# Shaping a helical minibinder against an LptE family protein

An arginine sat in a loop of the target, right after a proline, with side chains from both helices of a 67-residue minibinder gathered around it. The target was an LptE family protein from Verrucomicrobiales. All structures here were predicted, and all binding outcomes were computed from them rather than measured.

Target sequence: MSSCIGYKLGNNKPTNLQRINSVSVPIFKNETLEPRLQTLVTNATVKALQQAGTYRISKPELSDATLFATIKNISRKQLRSTRENVLKTKEIEIIIDVIFSVEENRTGKILDKGTIKGNSTSYLDSNFQLTKRQAIQLAANDLAKKISARISEGF

Starting binder: DDDLRDELIEFLDDLIEDFNDMMQNLKDMAEESDDEDVRDYAEDLAEQFMQSMMDDLQKYMEKLAQQ

Backbone model:
Amino acid sequence: MSSCIGYKLGNNKPTNLQRINSVSVPIFKNETLEPRLQTLVTNATVKALQQAGTYRISKPELSDATLFATIKNISRKQLRSTRENVLKTKEIEIIIDVIFSVEENRTGKILDKGTIKGNSTSYLDSNFQLTKRQAIQLAANDLAKKISARISEGF
Amino acid sequence: DDDLRDELIEFLDDLIEDFNDMMQNLKDMAEESDDEDVRDYAEDLAEQFMQSMMDDLQKYMEKLAQQ
Repeated sequence: MSSCIGYKLGNNKPTNLQRINSVSVPIFKNETLEPRLQTLVTNATVKALQQAGTYRISKPELSDATLFATIKNISRKQLRSTRENVLKTKEIEIIIDVIFSVEENRTGKILDKGTIKGNSTSYLDSNFQLTKRQAIQLAANDLAKKISARISEGF
Repeated sequence: DDDLRDELIEFLDDLIEDFNDMMQNLKDMAEESDDEDVRDYAEDLAEQFMQSMMDDLQKYMEKLAQQ
């Protein structure tokens, strides 16, 4: 007997997006003071959508819908630190907030919208600048995965 | 001064790394598809990324000029 095909989980597109087969993703807007976020998040989101395979990504004129997003905030939290003299390690969390919308190109109708947060946790050491840069990229990647999951699977 | 020069070099290195990653992603996207529309999208997005990076650089240079 054939085994379970549980690995063939159907792409359960959100109800409002069932008829959408192609999406355009223009560069996201960046309302924060942190440079480069729009590039990092947009590129990560396009990669995540390609990997999901739910939608063909193309120009707006040839797409069923367009994914818009605006990066509203980036914050940094220090979560914990060690008090040992030989281990001056601090745990930090980077959080990036976006608002997004999916608009049907033919009608201008908003098919989905919301707020999504991406985050990363890393340990800060003497090489602080490199860790911060890596943490921001990881938070952008997490955010992109959540955006992709939201519009591909309804989460 | 040396601190300002180091900051600028680091910012430029970050921009170059972003550009390389973006261009590789767009190249991979274009190569996975024979669809002209997908290739046209990749070209349009690359232009948007380049303009955005130039805007970021300009803002950074203006910030440095203000001290």

That arginine was the target's Arg36. The binder's first helix ran past it and the target's Arg133, Asn43 and Lys47, while the second faced the target's Ile27, Gln38 and the stretch from Arg56 to Lys59. Each step made one or two swaps in the current lead, the best design so far, and was compared with it.

## 1. E17Q and Y41L

Incorporating E17Q and Y41L sharply reduced predicted affinity. In the first helix, neutral Gln17 kept a hydrogen bond to the target's Arg133 but gave up glutamate's salt bridge. In the second, Tyr41 had hydrogen-bonded to the target's Val25 backbone and rested against Val25, Ile57, Ser58 and Lys59; the shorter leucine reached only Ile57 and Ser58. Either loss could have mattered.

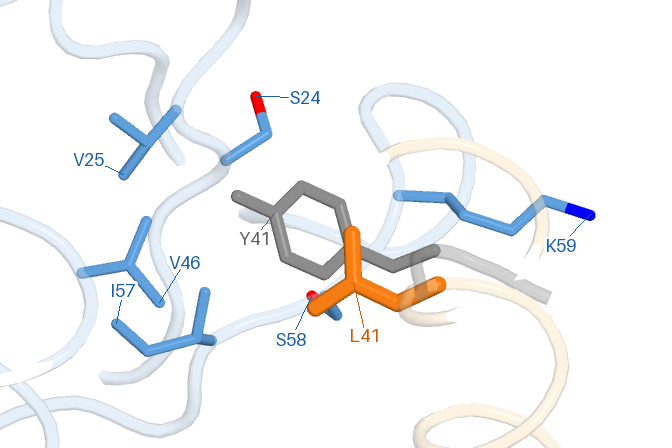
Y41L near the target's Val25, Ile57, Ser58 and Lys59, with the old side chain gray, the new one orange and target residues blue. These views use one predicted model apiece and draw its polar contacts as dashes; some don't hold up in repeat predictions, and the text doesn't count them.

## 2. D21H

Applied to the starting binder, D21H was predicted to be detrimental to binding. Asp21, in the first helix, had made a hydrogen bond to the target's Asn43 and a salt bridge to Lys47. Histidine merely grazed Asn43 and Arg133. A bulkier, largely neutral ring probably suited this positive neighborhood less well than a carboxylate.

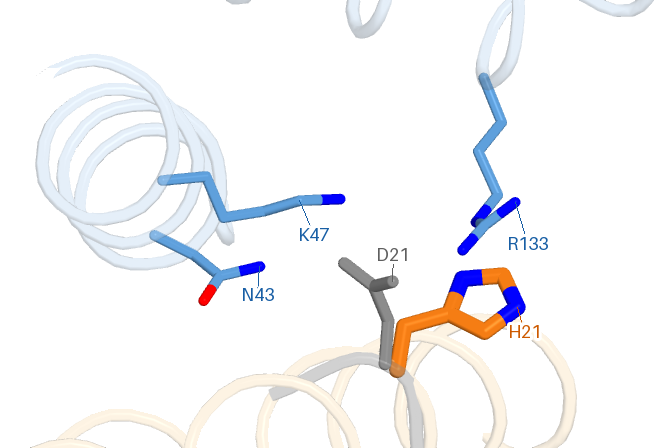
D21H with the target's Asn43, Lys47 and Arg133.

## 3. D18S

Predicted affinity for the D18S variant fell steeply. Asp18, in the first helix, had paired with the target's Arg36 and leaned on Leu40, whereas serine hardly reached either. The binder's Asp21 also lost its salt bridge to the target's Lys47, and the binder's Asp56 left the target's Pro35. In this design, the cost may have reflected that wider loosening.

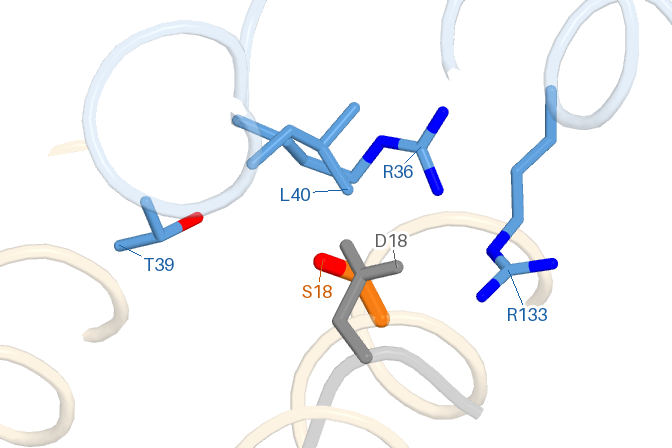
D18S with the target's Arg36, Thr39, Leu40 and Arg133.

## 4. M29K and D56Y

All told, the M29K and D56Y variant was predicted to bind far more weakly. The binder's Met29 had rested on the target's Gln50. Its Asp56, in the second helix, had touched the target's Pro35 and hydrogen-bonded to Gln38 and the Arg36 backbone. The variant could not be placed reliably on the target, so no new contacts could explain the result.

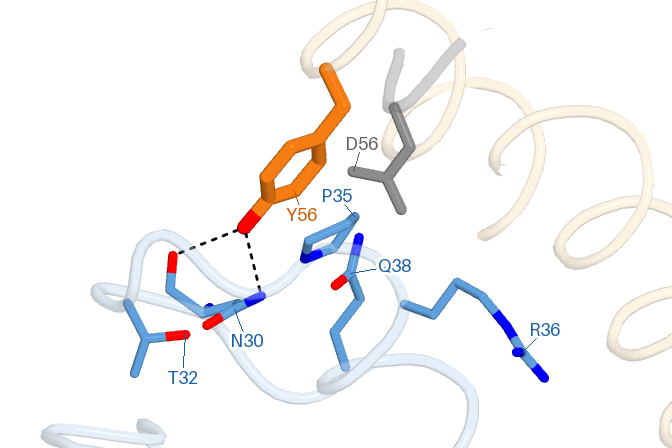
D56Y with the target's Pro35, Arg36 and Gln38.

## 5. L45N

After L45N, the binder was expected to bind much more loosely. Leu45, in the second helix, had nestled against the target's Ile27. Asparagine only brushed Val25 and Ile27, and the binder's neighboring Phe49 lost touch with the target's Asn43. A polar amide was probably a poor partner for this hydrophobic patch.

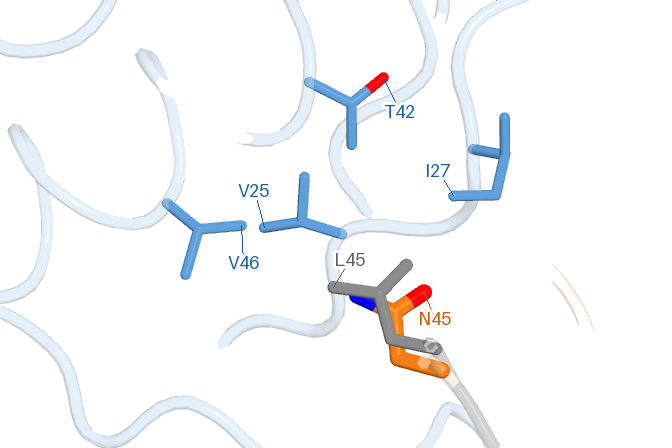
L45N with the target's Val25, Ile27, Thr42 and Val46.

## 6. A46G and Y60F

Incorporating A46G and Y60F boosted predicted affinity, and this variant became the current lead. Both positions lay in the binder's second helix, and neither touched the target consistently before or after. The swaps removed a methyl group and a hydroxyl, respectively. The contacts did not explain the gain, and neither swap could be credited alone.

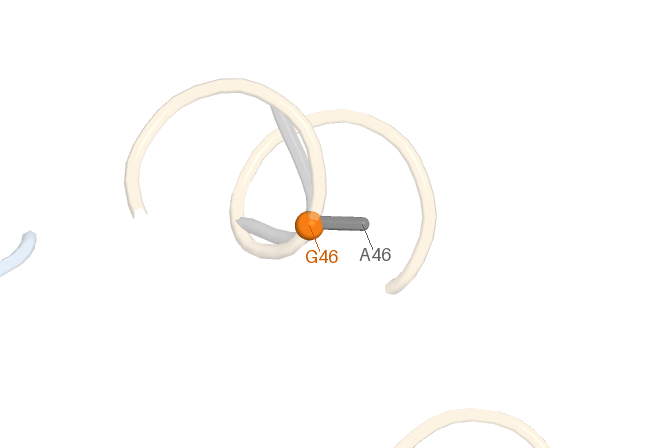
A46G, with no target residue close enough to be drawn.

## 7. E17D and Y41E

Applied to the new lead, E17D and Y41E were predicted to be harmful to binding. Asp17 still touched the target's Arg133 but, being shorter than glutamate, no longer formed the salt bridge. Glu41 stayed against the target's Ile57, Ser58 and Lys59 and hydrogen-bonded to the Lys59 backbone, yet lost tyrosine's hold on Val25. Reach may have mattered at either position.

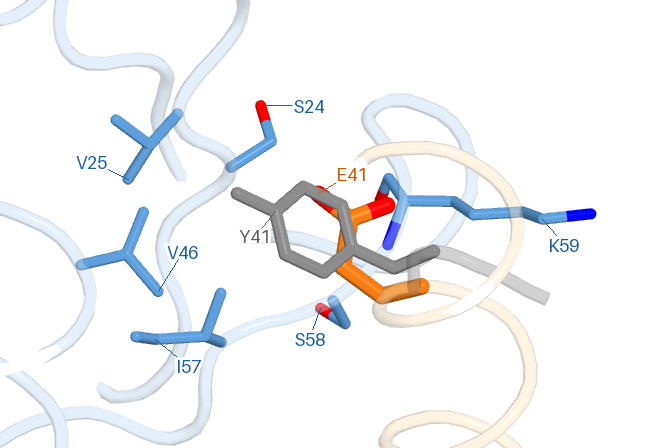
Y41E with the target's Val25, Ile57, Ser58 and Lys59.

## 8. M22A

Predicted affinity for the M22A variant went up, and the swap joined A46G and Y60F in the current lead. In the previous lead, Met22 of the first helix had only skimmed the target's Thr39 and Asn43. Alanine sat against Asn43, while the binder's Asp18 and Leu45 gained contact with the target's Leu40 and Thr42, respectively. The smaller side chain seemingly let the helices settle closer, although the binder's Asp14 lost its salt bridge to the target's Arg36.

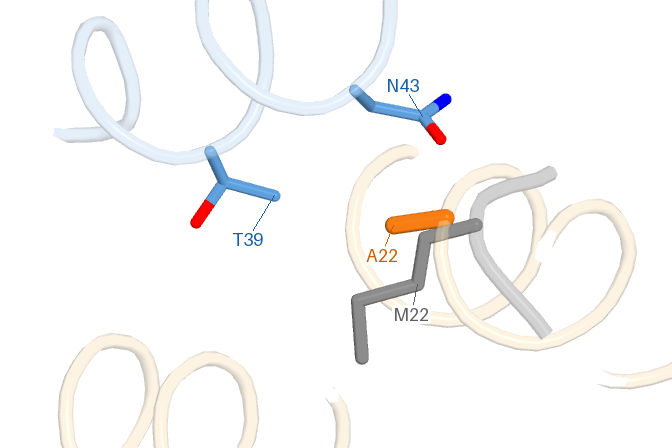
M22A with the target's Thr39 and Asn43.

## 9. D56N

All told, the D56N variant bound more weakly in the prediction, and was set aside. Asparagine stayed on the target's Pro35 and hydrogen-bonded to its backbone, but lost aspartate's bonds to Gln38 and the Arg36 backbone. The binder's Phe11 and Leu15 also left that loop. Since size hardly changed, the charge and hydrogen-bond-accepting oxygens of aspartate were probably what counted.

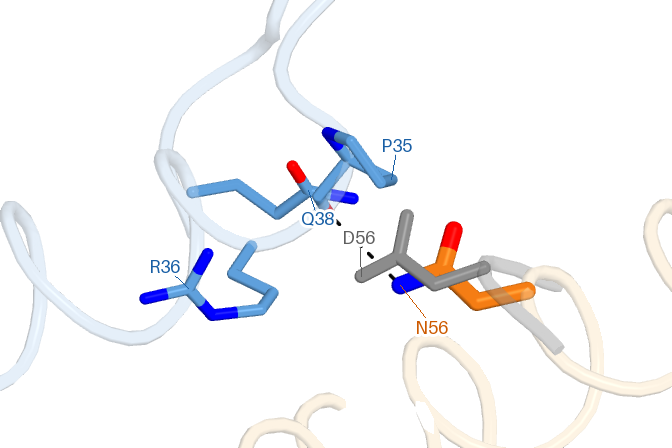
D56N with the target's Pro35, Arg36 and Gln38.

## 10. Y41F and S52K

After Y41F and S52K, the binder was expected to bind more loosely. Phe41 still lay against the target's Val25, Ile57 and Ser58, but without a hydroxyl it could not bond to the Val25 backbone. Lys52, in the second helix, traded serine's hydrogen bond to the target's Gln38 for one to the Pro35 backbone. The binder's Asp56 lost its grip on that loop, perhaps displaced by the lysine. The two effects could not be separated.

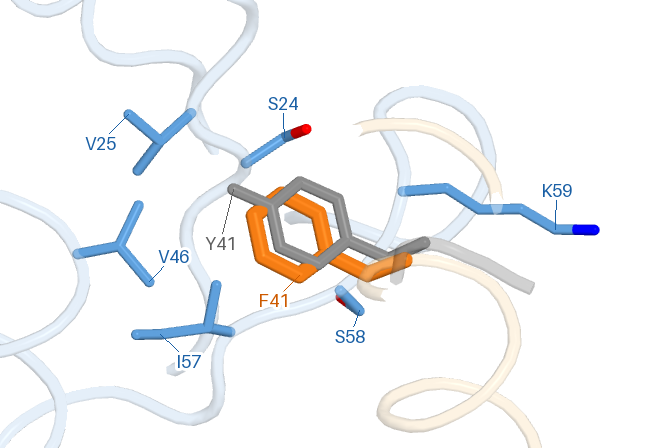
Y41F with the target's Val25, Val46, Ile57, Ser58 and Lys59.

## 11. E17K and D56R

Incorporating E17K and D56R greatly reduced predicted affinity. Lys17 touched the target's Arg133 but could not form glutamate's salt bridge. The arginine at binder position 56 kept contact with the target's Pro35 and none of aspartate's hydrogen bonds. Both swaps reversed a negative charge near a target arginine, so repulsion was a plausible cause.

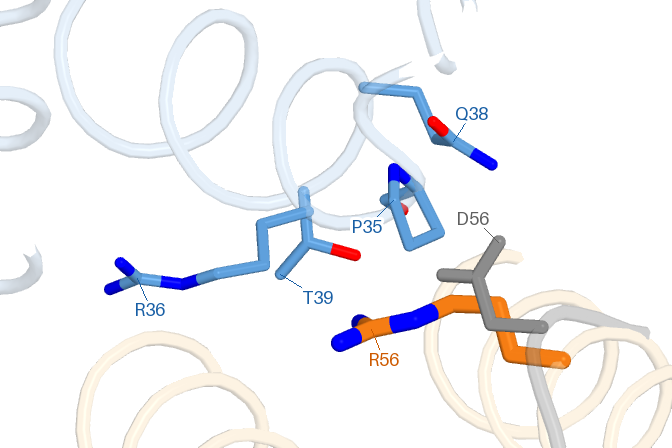
D56R with the target's Pro35, Arg36, Gln38 and Thr39.

## 12. D18S and Q48A

Applied together, D18S and Q48A were predicted to be roughly neutral for binding, and the current lead stayed. Ser18 lost aspartate's salt bridges to the target's Arg36 and Arg133, but this time rested against Arg36 and Leu40. Ala48, in the second helix, still touched the target's Ile27 without glutamine's hydrogen bond to its backbone.

D18S alone had been very costly in step 3. The swaps adopted since then, or Q48A, may have offset that cost, so the value of Asp18 appeared to depend on context.

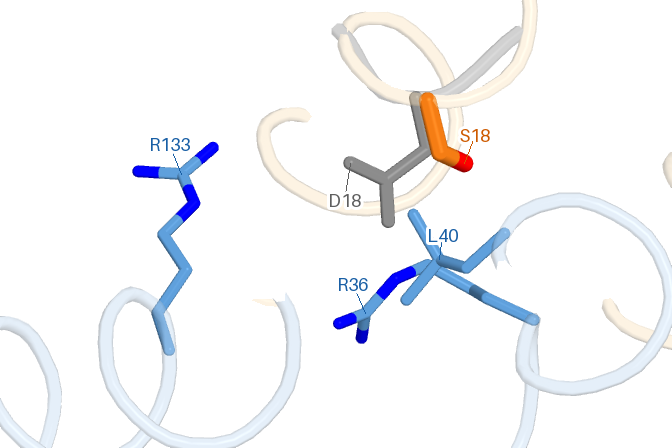
D18S with the target's Arg36, Leu40 and Arg133.

## 13. A22Q and D37F

Predicted affinity for the A22Q and D37F variant went down. Gln22 reached the target's Thr39 and hydrogen-bonded to Asn43, but the binder's Asp18 lost its links to the target's Arg36 and Leu40. Phe37, early in the second helix, lay against the target's Arg56 and Leu62 without aspartate's salt bridge to that arginine. Crowding at position 22 or lost charge at 37 may have outweighed the new bonds.

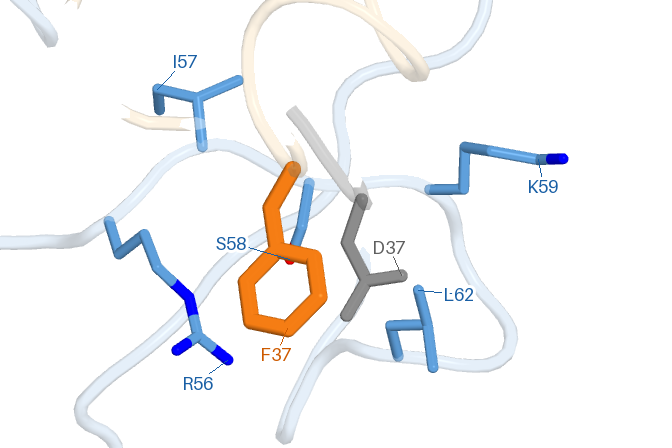
D37F with the target's Arg56, Lys59 and Leu62.

## 14. A22M and F49L

All told, the A22M and F49L variant was predicted to bind far more weakly. Restored Met22 scarcely met the target's Asn43, and the contacts gained in step 8 disappeared. In the second helix, Phe49 had spanned the target's Ile27, Thr39, Thr42 and Asn43; leucine fell short of Asn43. Undoing M22A probably explained part of the drop, and losing the ring may have added to it.

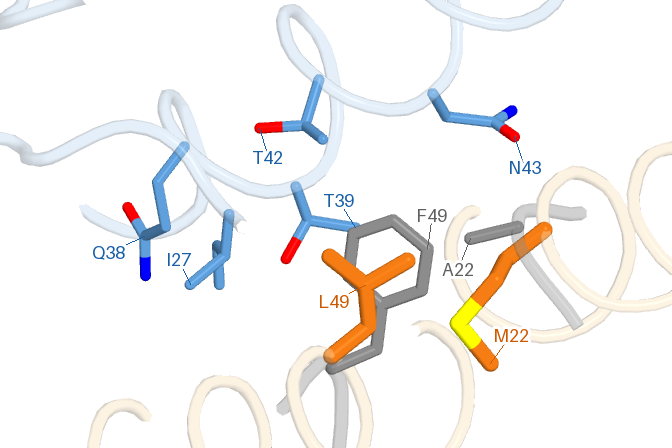
F49L and A22M with the target's Ile27, Thr39, Thr42 and Asn43.

## 15. L15I and D56F

After L15I and D56F, the binder was expected to bind much more loosely. Ile15, in the first helix, touched the target's Arg36 as leucine had. Phe56 kept contact with the target's Pro35 but could not hydrogen-bond to Gln38 or the Arg36 backbone. That loss was the likelier cause, given step 9, though isoleucine was not tested alone.

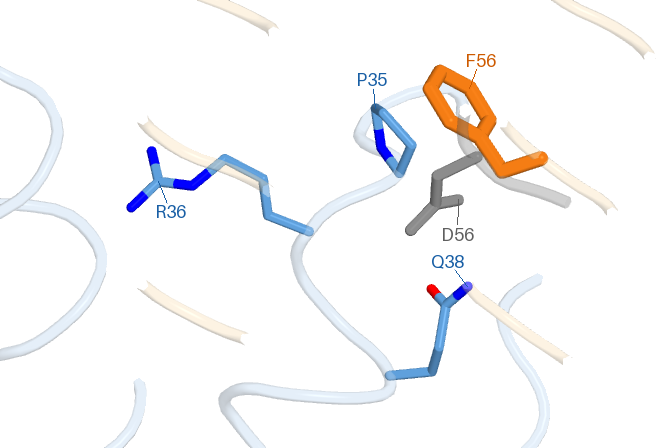
D56F with the target's Pro35, Arg36 and Gln38.

## 16. A22G and F49W

Incorporating A22G and F49W cut predicted affinity sharply. Gly22 lacked alanine's methyl group and made only faint contact with the target's Asn43. Trp49 touched the same target residues as phenylalanine, so the contacts alone hardly explained so large a drop. Glycine may have destabilized the first helix, or the larger ring may have fitted poorly.

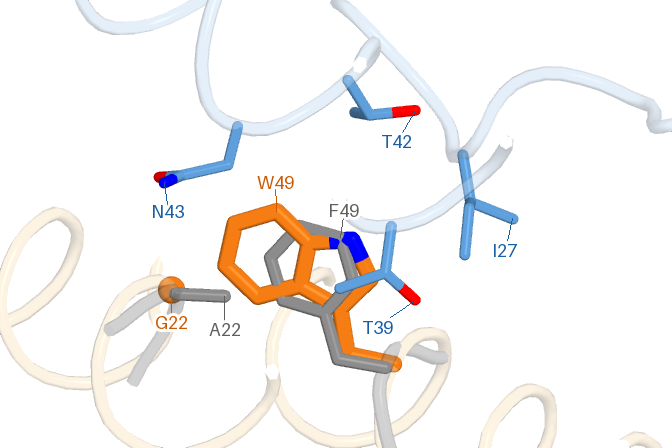
F49W and A22G with the target's Ile27, Thr39, Thr42 and Asn43.

## 17. D35Q

Applied to the current lead, D35Q was predicted to be about neutral for binding, and was not kept. In the loop between the binder's helices, glutamine replaced aspartate's salt bridge to the target's Arg56 with a hydrogen bond. Charge seemed dispensable here, perhaps because the binder's Asp37 paired with the same arginine.

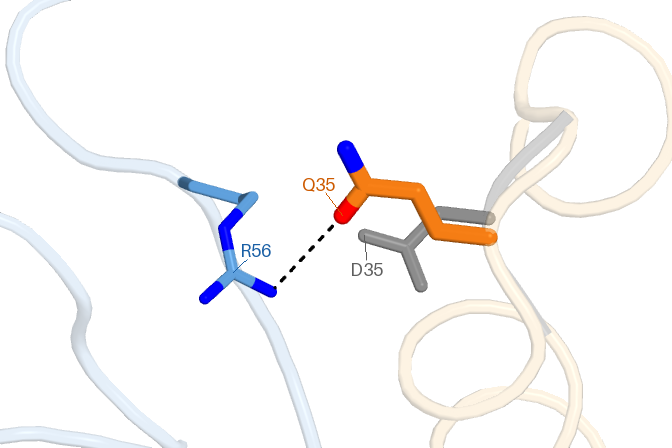
D35Q with the target's Arg56.

## 18. L15M and D35H

Predicted affinity for the L15M and D35H variant stayed about the same, and the current lead remained. Met15 lay against the target's Arg36 much as leucine had, while His35 touched the target's Arg56 without a salt bridge. Both positions appeared to tolerate some variation.

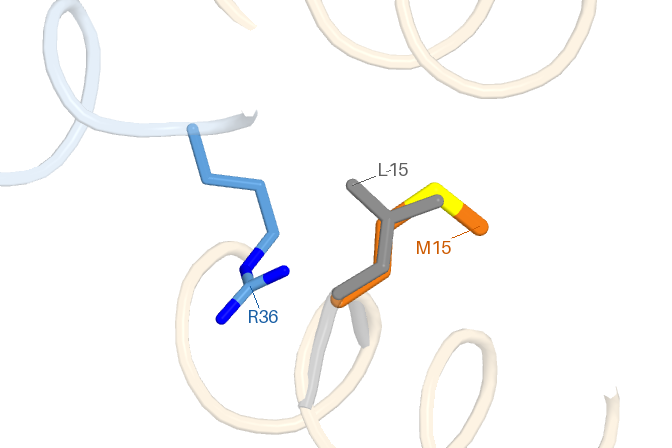
L15M with the target's Arg36.

## What the target wanted

The best design was that of step 8, carrying M22A, A46G and Y60F. Its interface was modelled confidently, and it was predicted to bind far better than the starting binder.

Final binder: DDDLRDELIEFLDDLIEDFNDAMQNLKDMAEESDDEDVRDYAEDLGEQFMQSMMDDLQKFMEKLAQQ

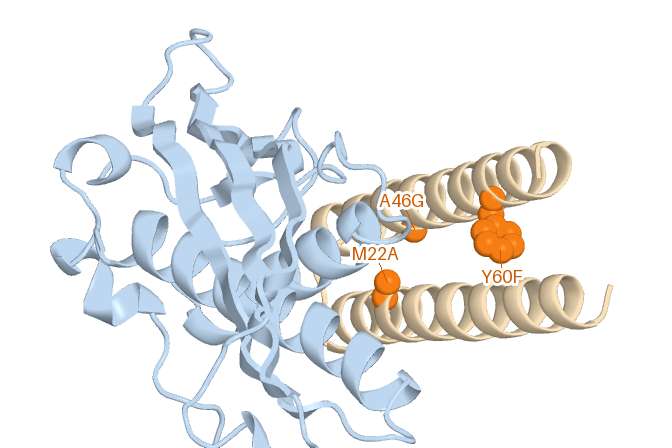
The final complex, with the target pale blue, the binder pale orange and side chains that differ from the start as orange spheres.

The predictions favored acidic side chains facing the target's Arg36 and Arg133. The binder's Asp56 had strong support, since even asparagine fell short. Asp21 was preferred to histidine, Glu17 was supported only by paired swaps, and the need for Asp18 varied with context.

Against the target's Val25, Ile27 and Thr42, the predictions favored hydrophobic cover from the binder's Tyr41, Leu45 and Phe49, with the tyrosine hydroxyl bonding to the target's backbone. Of these, only Leu45 was tested alone. Facing the target's Asn43, binder position 22 did best with a small alanine. Binder positions 15 and 35 allowed some freedom, while Gly46 and Phe60 helped as a pair for reasons unknown.

The predictions argued against replacing Asp56, adding positive charge beside the target's arginines, putting a polar residue at position 45, or placing a long side chain at position 22.